Side-chain swaps in an antibody against an archaeal DUF4258 protein

The target was a DUF4258 domain-containing protein from a Candidatus Woesearchaeota archaeon: MHNIHSALLLLKHCTMSKIIITPSFQRKALGRAYHDGLIKNTFCTQKIFGITDQENDTFKLLYQHTTENDLCIACRIQADHIIPITIYPSKRSKRIRNDEH

The starting binder was an antibody Fv: VH: EVQLVESGGGVVQPGRSLRLSCAASGFDLNFNNMHWVRQAPGKGLEWVAVIRFIKDNKYYADSVKGRFTISRDNSKSTLYLQMNNLRAEDTAVYYCARFDFVLTRGSLYYLESFDYWGQGTLVTVSS VL: QSVLTQPPSVSAAPGQKVTISCSGSSSNFRYLGVSWYQQLPGTAPKLLIYDNSPRESGIPDRFSGSKSGTSATLGITGLQTGDEADYYCGTDSEDGNAYVFGGGTKLTVL

Here is the predicted structure of the unmutated complex.
């Protein structure tokens, strides 16, 4: 069972071997021209701007990408592995949050 | 209460080295993006370096790249700046500062604004 | 890399209003969050405004921030002699790896 704190620790120390690319996720990512190398580098190198606990060990992550867009990645964390579910661009103007801040 | 306290400043000759420390309290240094910012006498703020949360990735201003090294020891809650081959133009007050974050119900967002600063430590590089 | 341009100084009488501008590189700047910092004489900078307009906790509402296109603006109403300080804008660098400050604006309250 993971919470935001334990998820952040895994993300902080992430290695390429801990990221499991499923065929379903790969098809979604390639439809948006996001290849495995980009995805793994994003988790292990890029700035993280946000994390939201979506329950059931599922998290929505917001990473740096381009000048106009961040990358939003939904993933499941299972034991010490990261399993991406979907990936899509998010405008940098929405970076702070969608909540009542 | 969040506090940042710099130390290690002083007067040194050009070409020498100096190590600055920033003692952090009231927050977990391990989960934060930490920066050094300097200000030459009578001048504006100049960003110097960052050590990021992710894999402790490090980035530097061009003016210090190859000479300065940012690091941290999370067990001692201390941020460091190792300054080698110092030059007269490195004379400044050096601040450590942290990027802010927002914690809401079920979410954490990292901001790109400095919510806490130390009081600074003066480094003077002169013959 | 990005350059943030501020006027070197502004002045106004107590009780009046002043604005301080911060102009950035055109295409990238419109997508960046701009922060504003106050530096009172002899002190460390203090965050006033983050992400273009929200105020930091404890900052009075006579300080306001806005951003339009290639320019961000800090507004200060009801000027007090204690507002006399240097003001800096700041934002992420274009490549996202660094941070950039404007050159600073000295506010004089006369």
């Amino acid at each position: 069972m993971h919470n935001i704190h334990s998820a952040l620790l895994l993300l902080k120390h992430c290695t390429m071997s801990k990221i499991i690319i499923t065929p379903s996720f790969q098809r979604k990512a390639l439809g948006r021209a996001y290849h495995d190398g980009l995805i793994k580098n994003t988790f292990c190198t890029q700035k993280i701007f946000g994390i939201t606990d979506q329950e059931n060990d599922t998290f929505k992550l917001l990473y740096q990408h381009t000048t106009e867009n961040d990358l939003c990645i939904a993933c499941r964390i299972q034991a010490d592995h990261i399993i991406p579910i979907t990936i899509y661009p998010s405008k940098r103007s929405k970076r702070i949050r969608n909540d009542e801040h | 209460e969040v506090q940042l306290v710099e130390s290690g400043g002083g007067v040194v000759q050009p070409g020498r080295s100096l190590r600055l420390s920033c003692a952090a309290s009231g927050f977990d240094l391990n989960f934060n993006n930490m920066h050094w910012v300097r200000q030459a006498p009578g001048k504006g703020l100049e960003w110097v370096a960052v050590i990021r949360f992710i894999k402790d990735n490090k980035y530097y201003a061009d003016s210090v790249k190859g000479r300065f090294t940012i690091s941290r020891d999370n067990s001692k809650s201390t941020l460091y700046l190792q300054m080698n081959n110092l030059r007269a133009e490195d004379t400044a007050v050096y601040y450590c500062a942290r990027f802010d974050f927002v914690l809401t119900r079920g979410s954490l967002y990292y901001l790109e604004s400095f919510d806490y600063w130390g009081q600074g430590t003066l480094v003077t590089v002169s013959s | 890399q990005s350059v943030l341009t501020q006027p070197p100084s502004v002045s106004a009488a107590p009780g009046q209003k002043v604005t301080i501008s911060c102009s950035g590189s055109s295409s990238n700047f419109r997508y960046l969050g701009v922060s504003w910092y106050q530096q009172l004489p002899g002190t460390a900078p203090k965050l006033l405004i983050y992400d273009n307009s929200p105020r930091e906790s404890g900052i009075p509402d006579r300080f306001s921030g806005s951003k339009s296109g290639t320019s961000a603006t800090l507004g200060i109403t009801g000027l007090q002699t204690g507002d006399e300080a240097d003001y800096y804008c700041g934002t992420d660098s274009e490549d996202g790896n660094a941070y950039v400050f404007g050159g600073g604006t000295k506010l004089t309250v006369l």

All structures and binding effects here were predicted computationally, and none is an experimental result. Numbering is sequential along each chain, and residues without a VH or VL label belong to the target.

At the site, CDR-H3 paired backbone to backbone with a target strand running from Phe49 to Asp53. CDR-H1 and CDR-H2 met a helix bearing Leu8, Leu9 and Lys12, while VL reached the loop residues Lys47, Glu68 and Arg92. Each candidate was built on and compared with the template, the best design so far.

The first candidate had glutamate in place of VH Leu108 and isoleucine in place of VL Tyr50. Predicted binding was far weaker. The leucine had shared a backbone hydrogen bond with Ile51, and the framework tyrosine had rested against His101. The new complex could not be modelled reliably, leaving the cause unclear.

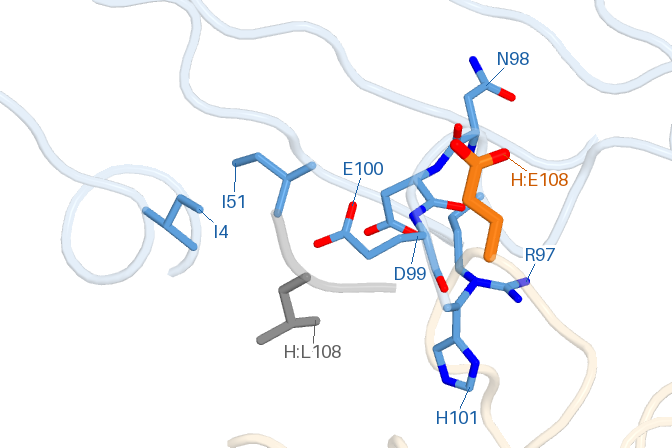
Glutamate (orange) in place of VH Leu108 (gray) is overlaid on the earlier pose, near target Ile4 and Ile51 (blue). Here and below, any dashes link polar atoms that lie close in one sampled model; the description keeps to bonds found in a majority of the models.

Valine in place of VH Asn30, with methionine in place of VH Tyr110, ranked far worse. Valine lacked the amide that had hydrogen-bonded to Lys12, and methionine lacked the ring that had lain against Ile48 and Phe49. Either loss may have mattered, but no trustworthy pose emerged.

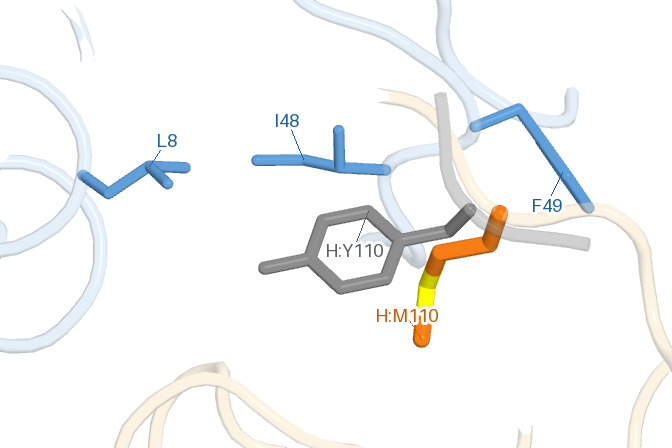
Methionine in place of VH Tyr110 is shown with target Leu8, Ile48 and Phe49.

With aspartate in place of VH Lys55 and tyrosine in place of VL Gly96, predicted affinity decreased sharply. The lysine had bonded to the backbones of Lys12 and Cys14, and the glycine backbone to Lys47. Reversed charge or added bulk could have disturbed these bonds, although the docking was too uncertain to tell.

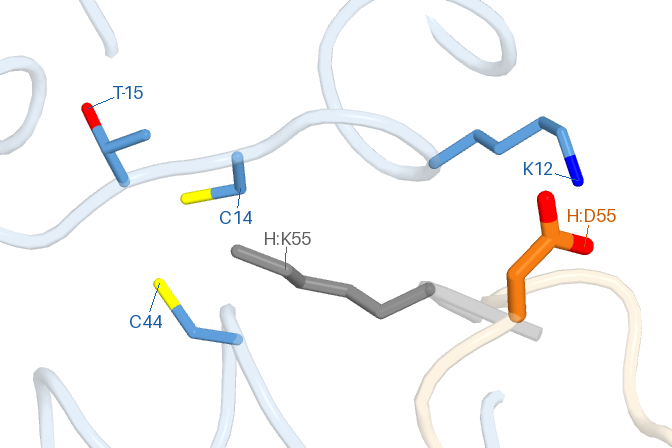
Aspartate in place of VH Lys55 is overlaid on the earlier pose, near target Lys12, Cys14 and Cys44.

Isoleucine in place of VH Gly106 and lysine in place of VL Tyr31 were predicted to diminish binding. The isoleucine preserved a backbone bond to Asp53. In CDR-L1, the lysine touched Thr67 and replaced a hydrogen bond to Glu68 with a salt bridge. These seemingly favorable contacts did not explain the decline.

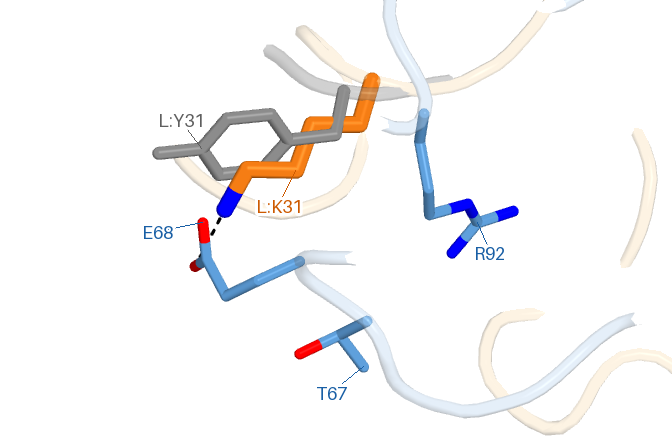
Lysine in place of VL Tyr31 is shown with target Thr67 and Glu68.

Next came isoleucine in place of VH Leu108 and phenylalanine in place of VH Tyr110. Predicted affinity increased, and this candidate became the template. Both CDR-H3 residues kept their backbone bonds to the strand, while the isoleucine reached Ile4 and the phenylalanine added Leu8 to its contacts with Ile48 and Phe49. Different branching and a ring without a hydroxyl plausibly suited this nonpolar patch. Elsewhere, VL Pro54 gained contact with Asn98, while VH Ile54 left Thr45 and VL Asp51 drew back from Ile96.

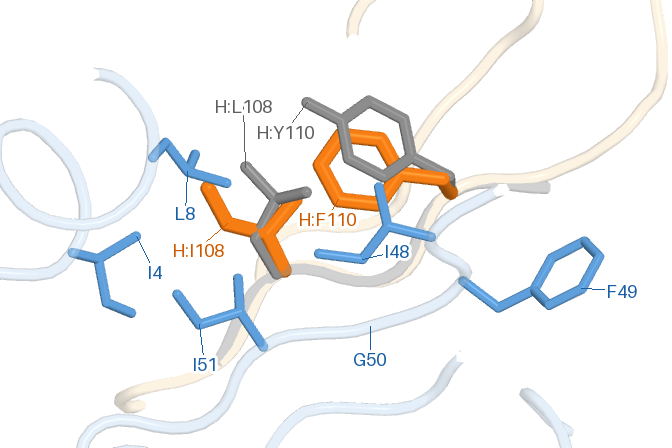
Isoleucine and phenylalanine in place of VH Leu108 and VH Tyr110 are shown with target Ile4, Leu8 and Phe49.

A candidate with tyrosine back in place of VH Phe110 and asparagine in place of VL Pro54 ranked worse. The tyrosine lost Leu8, and the asparagine did not retain the proline's contact with Asn98. This fitted the idea that a hydroxyl was unwelcome near Leu8, though the second swap prevented a clean test.

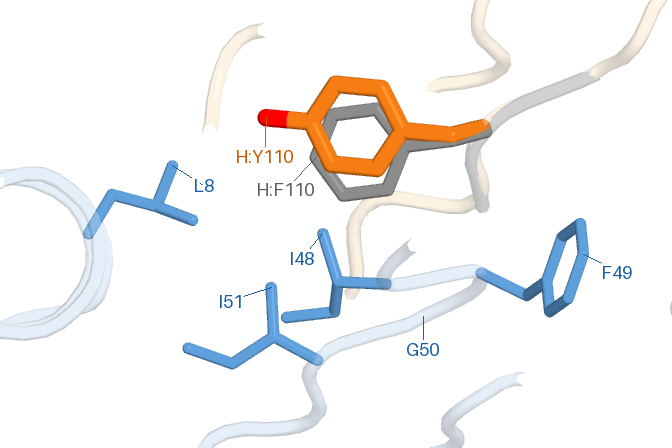
Tyrosine in place of VH Phe110 is shown with target Leu8, Ile48 and Phe49.

Arginine in place of VH Gly106 and alanine in place of VL Glu94 were predicted to boost binding, and both entered the template. The arginine kept the backbone bond to Asp53 and lay against Thr52, offering a surface that glycine lacked. VH Tyr109 also gained Arg95, while VL Pro54 lost Asn98. VL position 94 had no lasting target contact before or after, but removing its charge could have contributed indirectly.

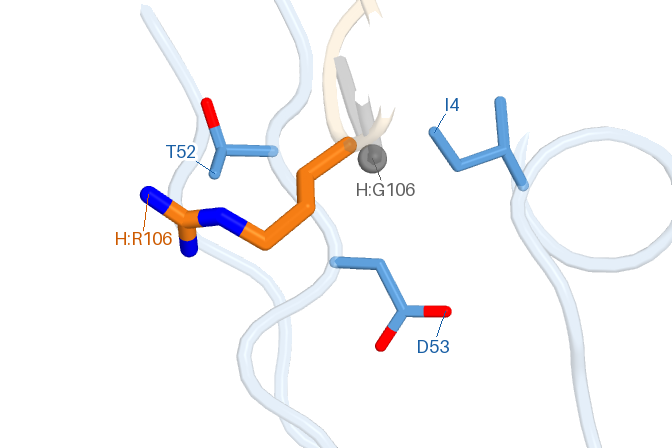
Arginine in place of VH Gly106 is shown with target Thr52 and Asp53.

Predicted affinity was much lower with isoleucine in place of VL Tyr31 and arginine in place of VL Asp92. The isoleucine kept Thr67 but lost Glu68. In CDR-L3, the arginine bonded to Gln64, but gave up the salt bridge to Lys47 and sat close to target Arg92. A positive charge probably suited this basic patch poorly.

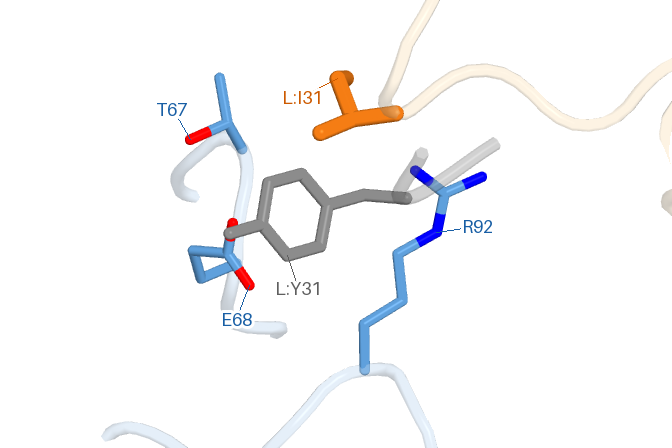
Isoleucine in place of VL Tyr31 is shown with target Thr67, Glu68 and Arg92.

Leucine in place of VH Phe31 and arginine in place of VH Tyr109 gave weaker predicted binding. The phenylalanine had spanned His5, Leu8 and Leu9 on the helix, whereas the smaller leucine reached only Leu9. The arginine bonded to the backbone of Arg95 but lost Ile96. Reduced nonpolar coverage at either position could account for the result.

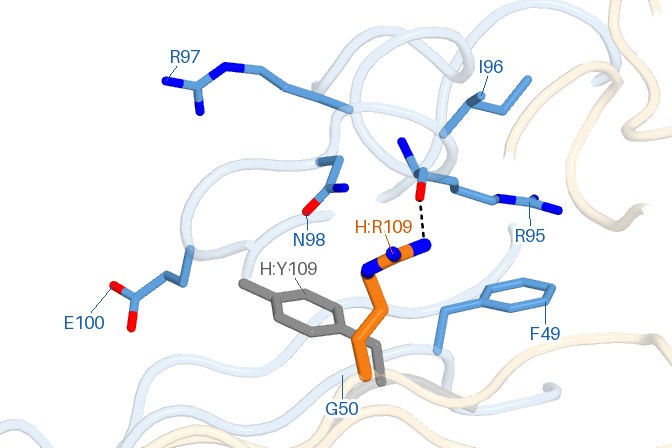
Arginine in place of VH Tyr109 is shown with target Arg95 and Ile96.

The next candidate carried histidine in place of both VH Arg106 and VL Asp51, and it ranked worse. The VH histidine held the backbone bond to Asp53 without touching Thr52, and VH Tyr109 lost Arg95. The VL histidine met Ile96 more fully than aspartate had, apparently without compensating.

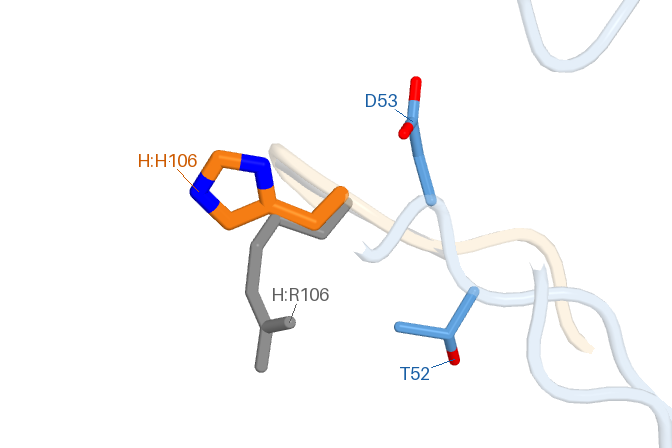
Histidine in place of VH Arg106 is shown with target Thr52 and Asp53.

With glutamate in place of VH Leu111 and isoleucine in place of VL Asp92, predicted affinity decreased. The VH swap merely traded a glancing contact with Ile96 for one with Arg97. The uncharged isoleucine could not keep the salt bridge to Lys47, which seemed the likelier cost, although CDR-H3 also lost packing against Arg95 and Gly50.

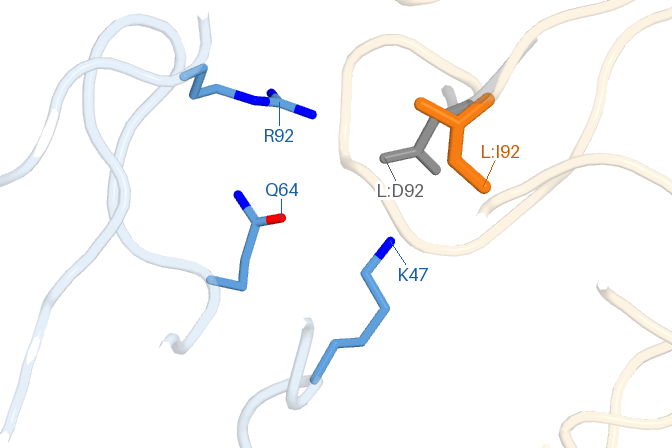
Isoleucine in place of VL Asp92 is shown with target Lys47, Gln64 and Arg92.

Phenylalanine in place of VL Tyr31 and lysine in place of VL Gly96 left predicted binding about the same, so the template stayed. The ring still covered Thr67 and Glu68 without the hydroxyl's hydrogen bond, and the lysine exchanged a backbone bond to Lys47 for contact with Gln64. Both bonds may have been dispensable, unless the swaps offset each other.

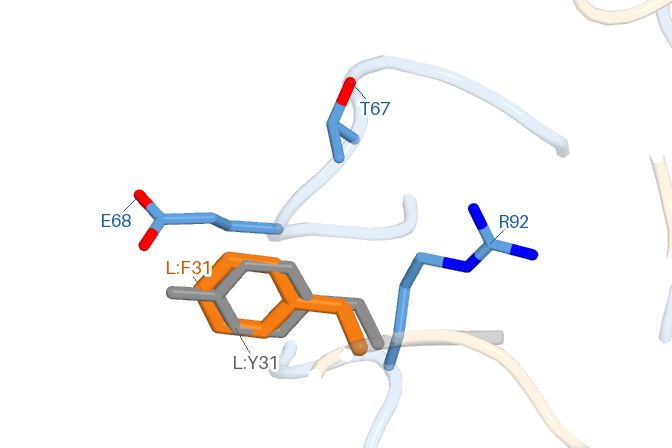
Phenylalanine in place of VL Tyr31 is shown with target Thr67 and Glu68.

Tyrosine in place of VH Phe31 and phenylalanine in place of VH Ile54 were predicted to diminish binding greatly. The tyrosine lost Leu8 and only grazed His5 and Leu9. The new phenylalanine kept Leu11 but shifted from Ile48 to Lys12, which lost its backbone bond to VH Lys55. The larger side chains may have unseated these loops from the helix.

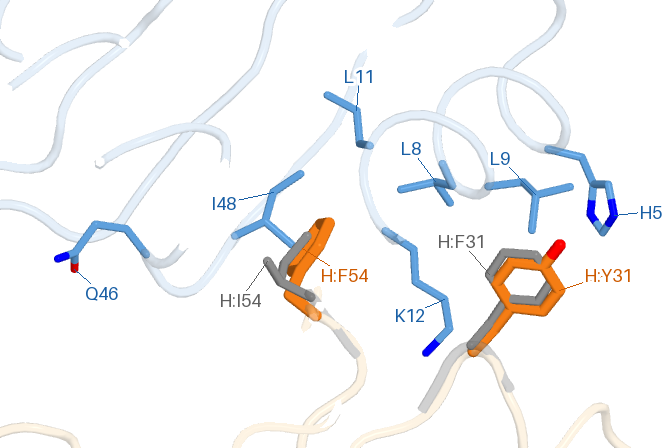
Tyrosine and phenylalanine in place of VH Phe31 and VH Ile54 are shown with target His5, Leu9, Leu11 and Lys12.

Predicted affinity was lower with methionine in place of VH Arg106 and glycine in place of VL Tyr31. The methionine kept the backbone pairing but leaned on Asp53 instead of Thr52. The glycine made a backbone bond to Arg92, which probably did not make up for a ring covering Thr67 and Glu68.

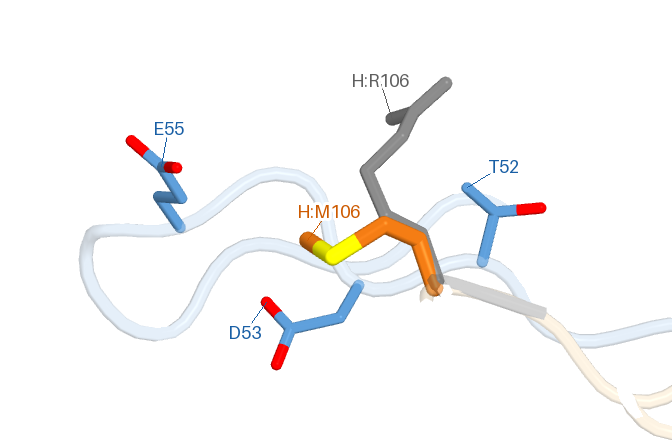
Methionine in place of VH Arg106 is shown with target Thr52 and Asp53.

Proline in place of VH Arg52, with aspartate in place of VL Leu32, ranked far worse. The charges looked better matched: an arginine beside Lys47 was gone, and the aspartate formed a salt bridge with Arg92, which leucine had only brushed. However, proline made no lasting contact, and Lys12 lost backbone bonds with VH Asn30 and VH Lys55 and its salt bridge with VH Asp56. The rigid proline may have distorted CDR-H2.

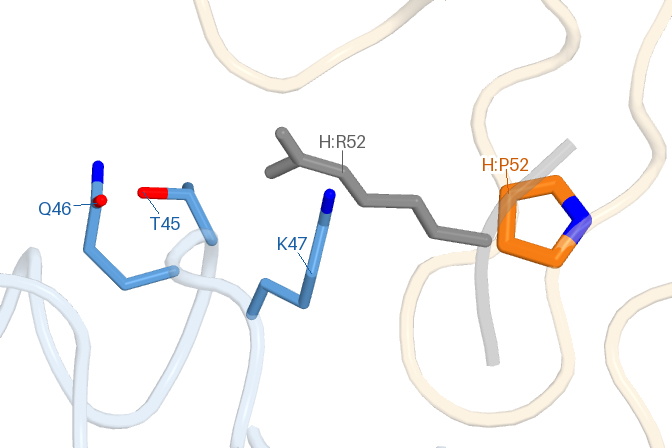
Proline in place of VH Arg52 is shown with target Thr45, Gln46 and Lys47.

Serine in place of VH Thr104 and tyrosine in place of VH Ser107 made predicted binding weaker. One methyl group smaller, the new serine lost contact with Glu100. The tyrosine still touched Thr52 but no longer hydrogen-bonded to it, suggesting that a short side chain had placed the hydroxyl better.

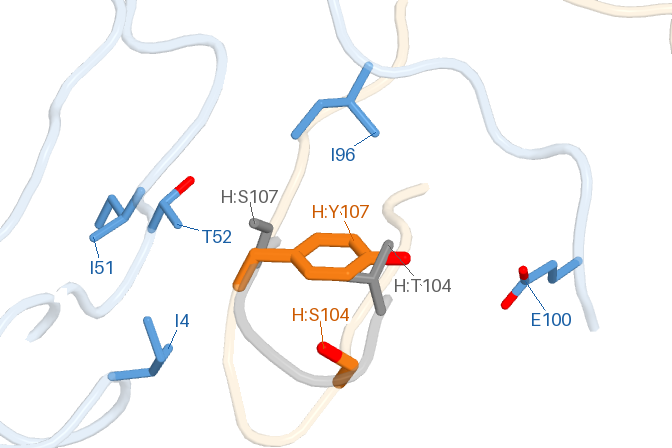
Serine and tyrosine in place of VH Thr104 and VH Ser107 are shown with target Thr52 and Glu100.

With proline in place of VH Val102 and isoleucine in place of VH Tyr109, predicted affinity decreased steeply. Neither valine nor proline had a stable target contact. The isoleucine kept Ile96 but lost Arg95, and VH Ser107 stopped packing against Thr52. The missing ring, or a CDR-H3 reshaped by proline, could have been responsible.

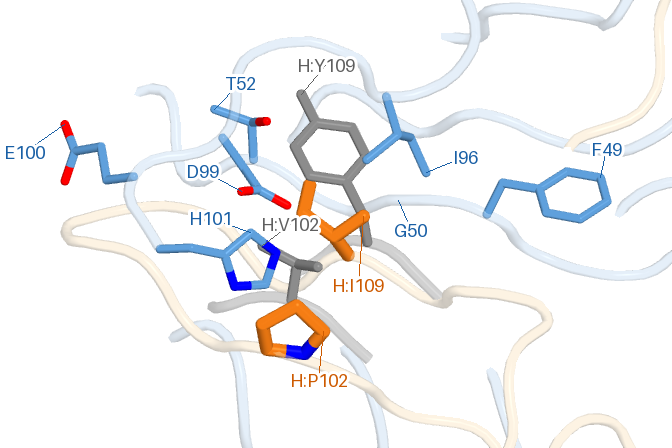
Proline and isoleucine in place of VH Val102 and VH Tyr109 are shown with target Thr52 and Ile96.

The best design overall was the template carrying VH Arg106, VH Ile108, VH Phe110 and VL Ala94. It ranked far better than the starting antibody, and its interface was modelled with confidence.

Its sequence was: VH: EVQLVESGGGVVQPGRSLRLSCAASGFDLNFNNMHWVRQAPGKGLEWVAVIRFIKDNKYYADSVKGRFTISRDNSKSTLYLQMNNLRAEDTAVYYCARFDFVLTRRSIYFLESFDYWGQGTLVTVSS VL: QSVLTQPPSVSAAPGQKVTISCSGSSSNFRYLGVSWYQQLPGTAPKLLIYDNSPRESGIPDRFSGSKSGTSATLGITGLQTGDEADYYCGTDSADGNAYVFGGGTKLTVL

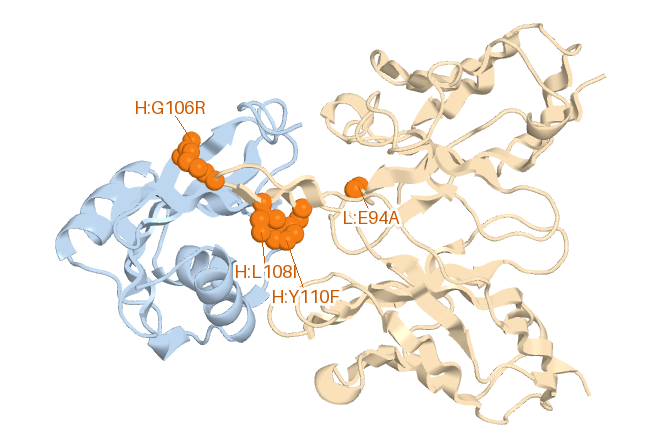
The final complex is shown with the target pale blue, the binder pale orange and the changed side chains as orange spheres.

For this target, the predictions favored a CDR-H3 paired with the strand at Phe49, Ile51 and Asp53. Because swaps came in pairs, individual preferences remained inferences. They pointed to nonpolar VH Ile108 and VH Phe110 facing Ile4 and Leu8, long VH Arg106 and small, polar VH Ser107 at Thr52, and an aromatic VH Tyr109 against Arg95 and Ile96.

Around that core, they favored VH Phe31 and VH Ile54 on the helix, intact bonds to Lys12, an acidic VL Asp92 facing Lys47, and a ring at VL position 31. They argued against proline at VH positions 52 and 102, extra bulk at VH positions 31 and 54, and positive charge at VL position 92. A new salt bridge was not enough to ensure stronger predicted binding.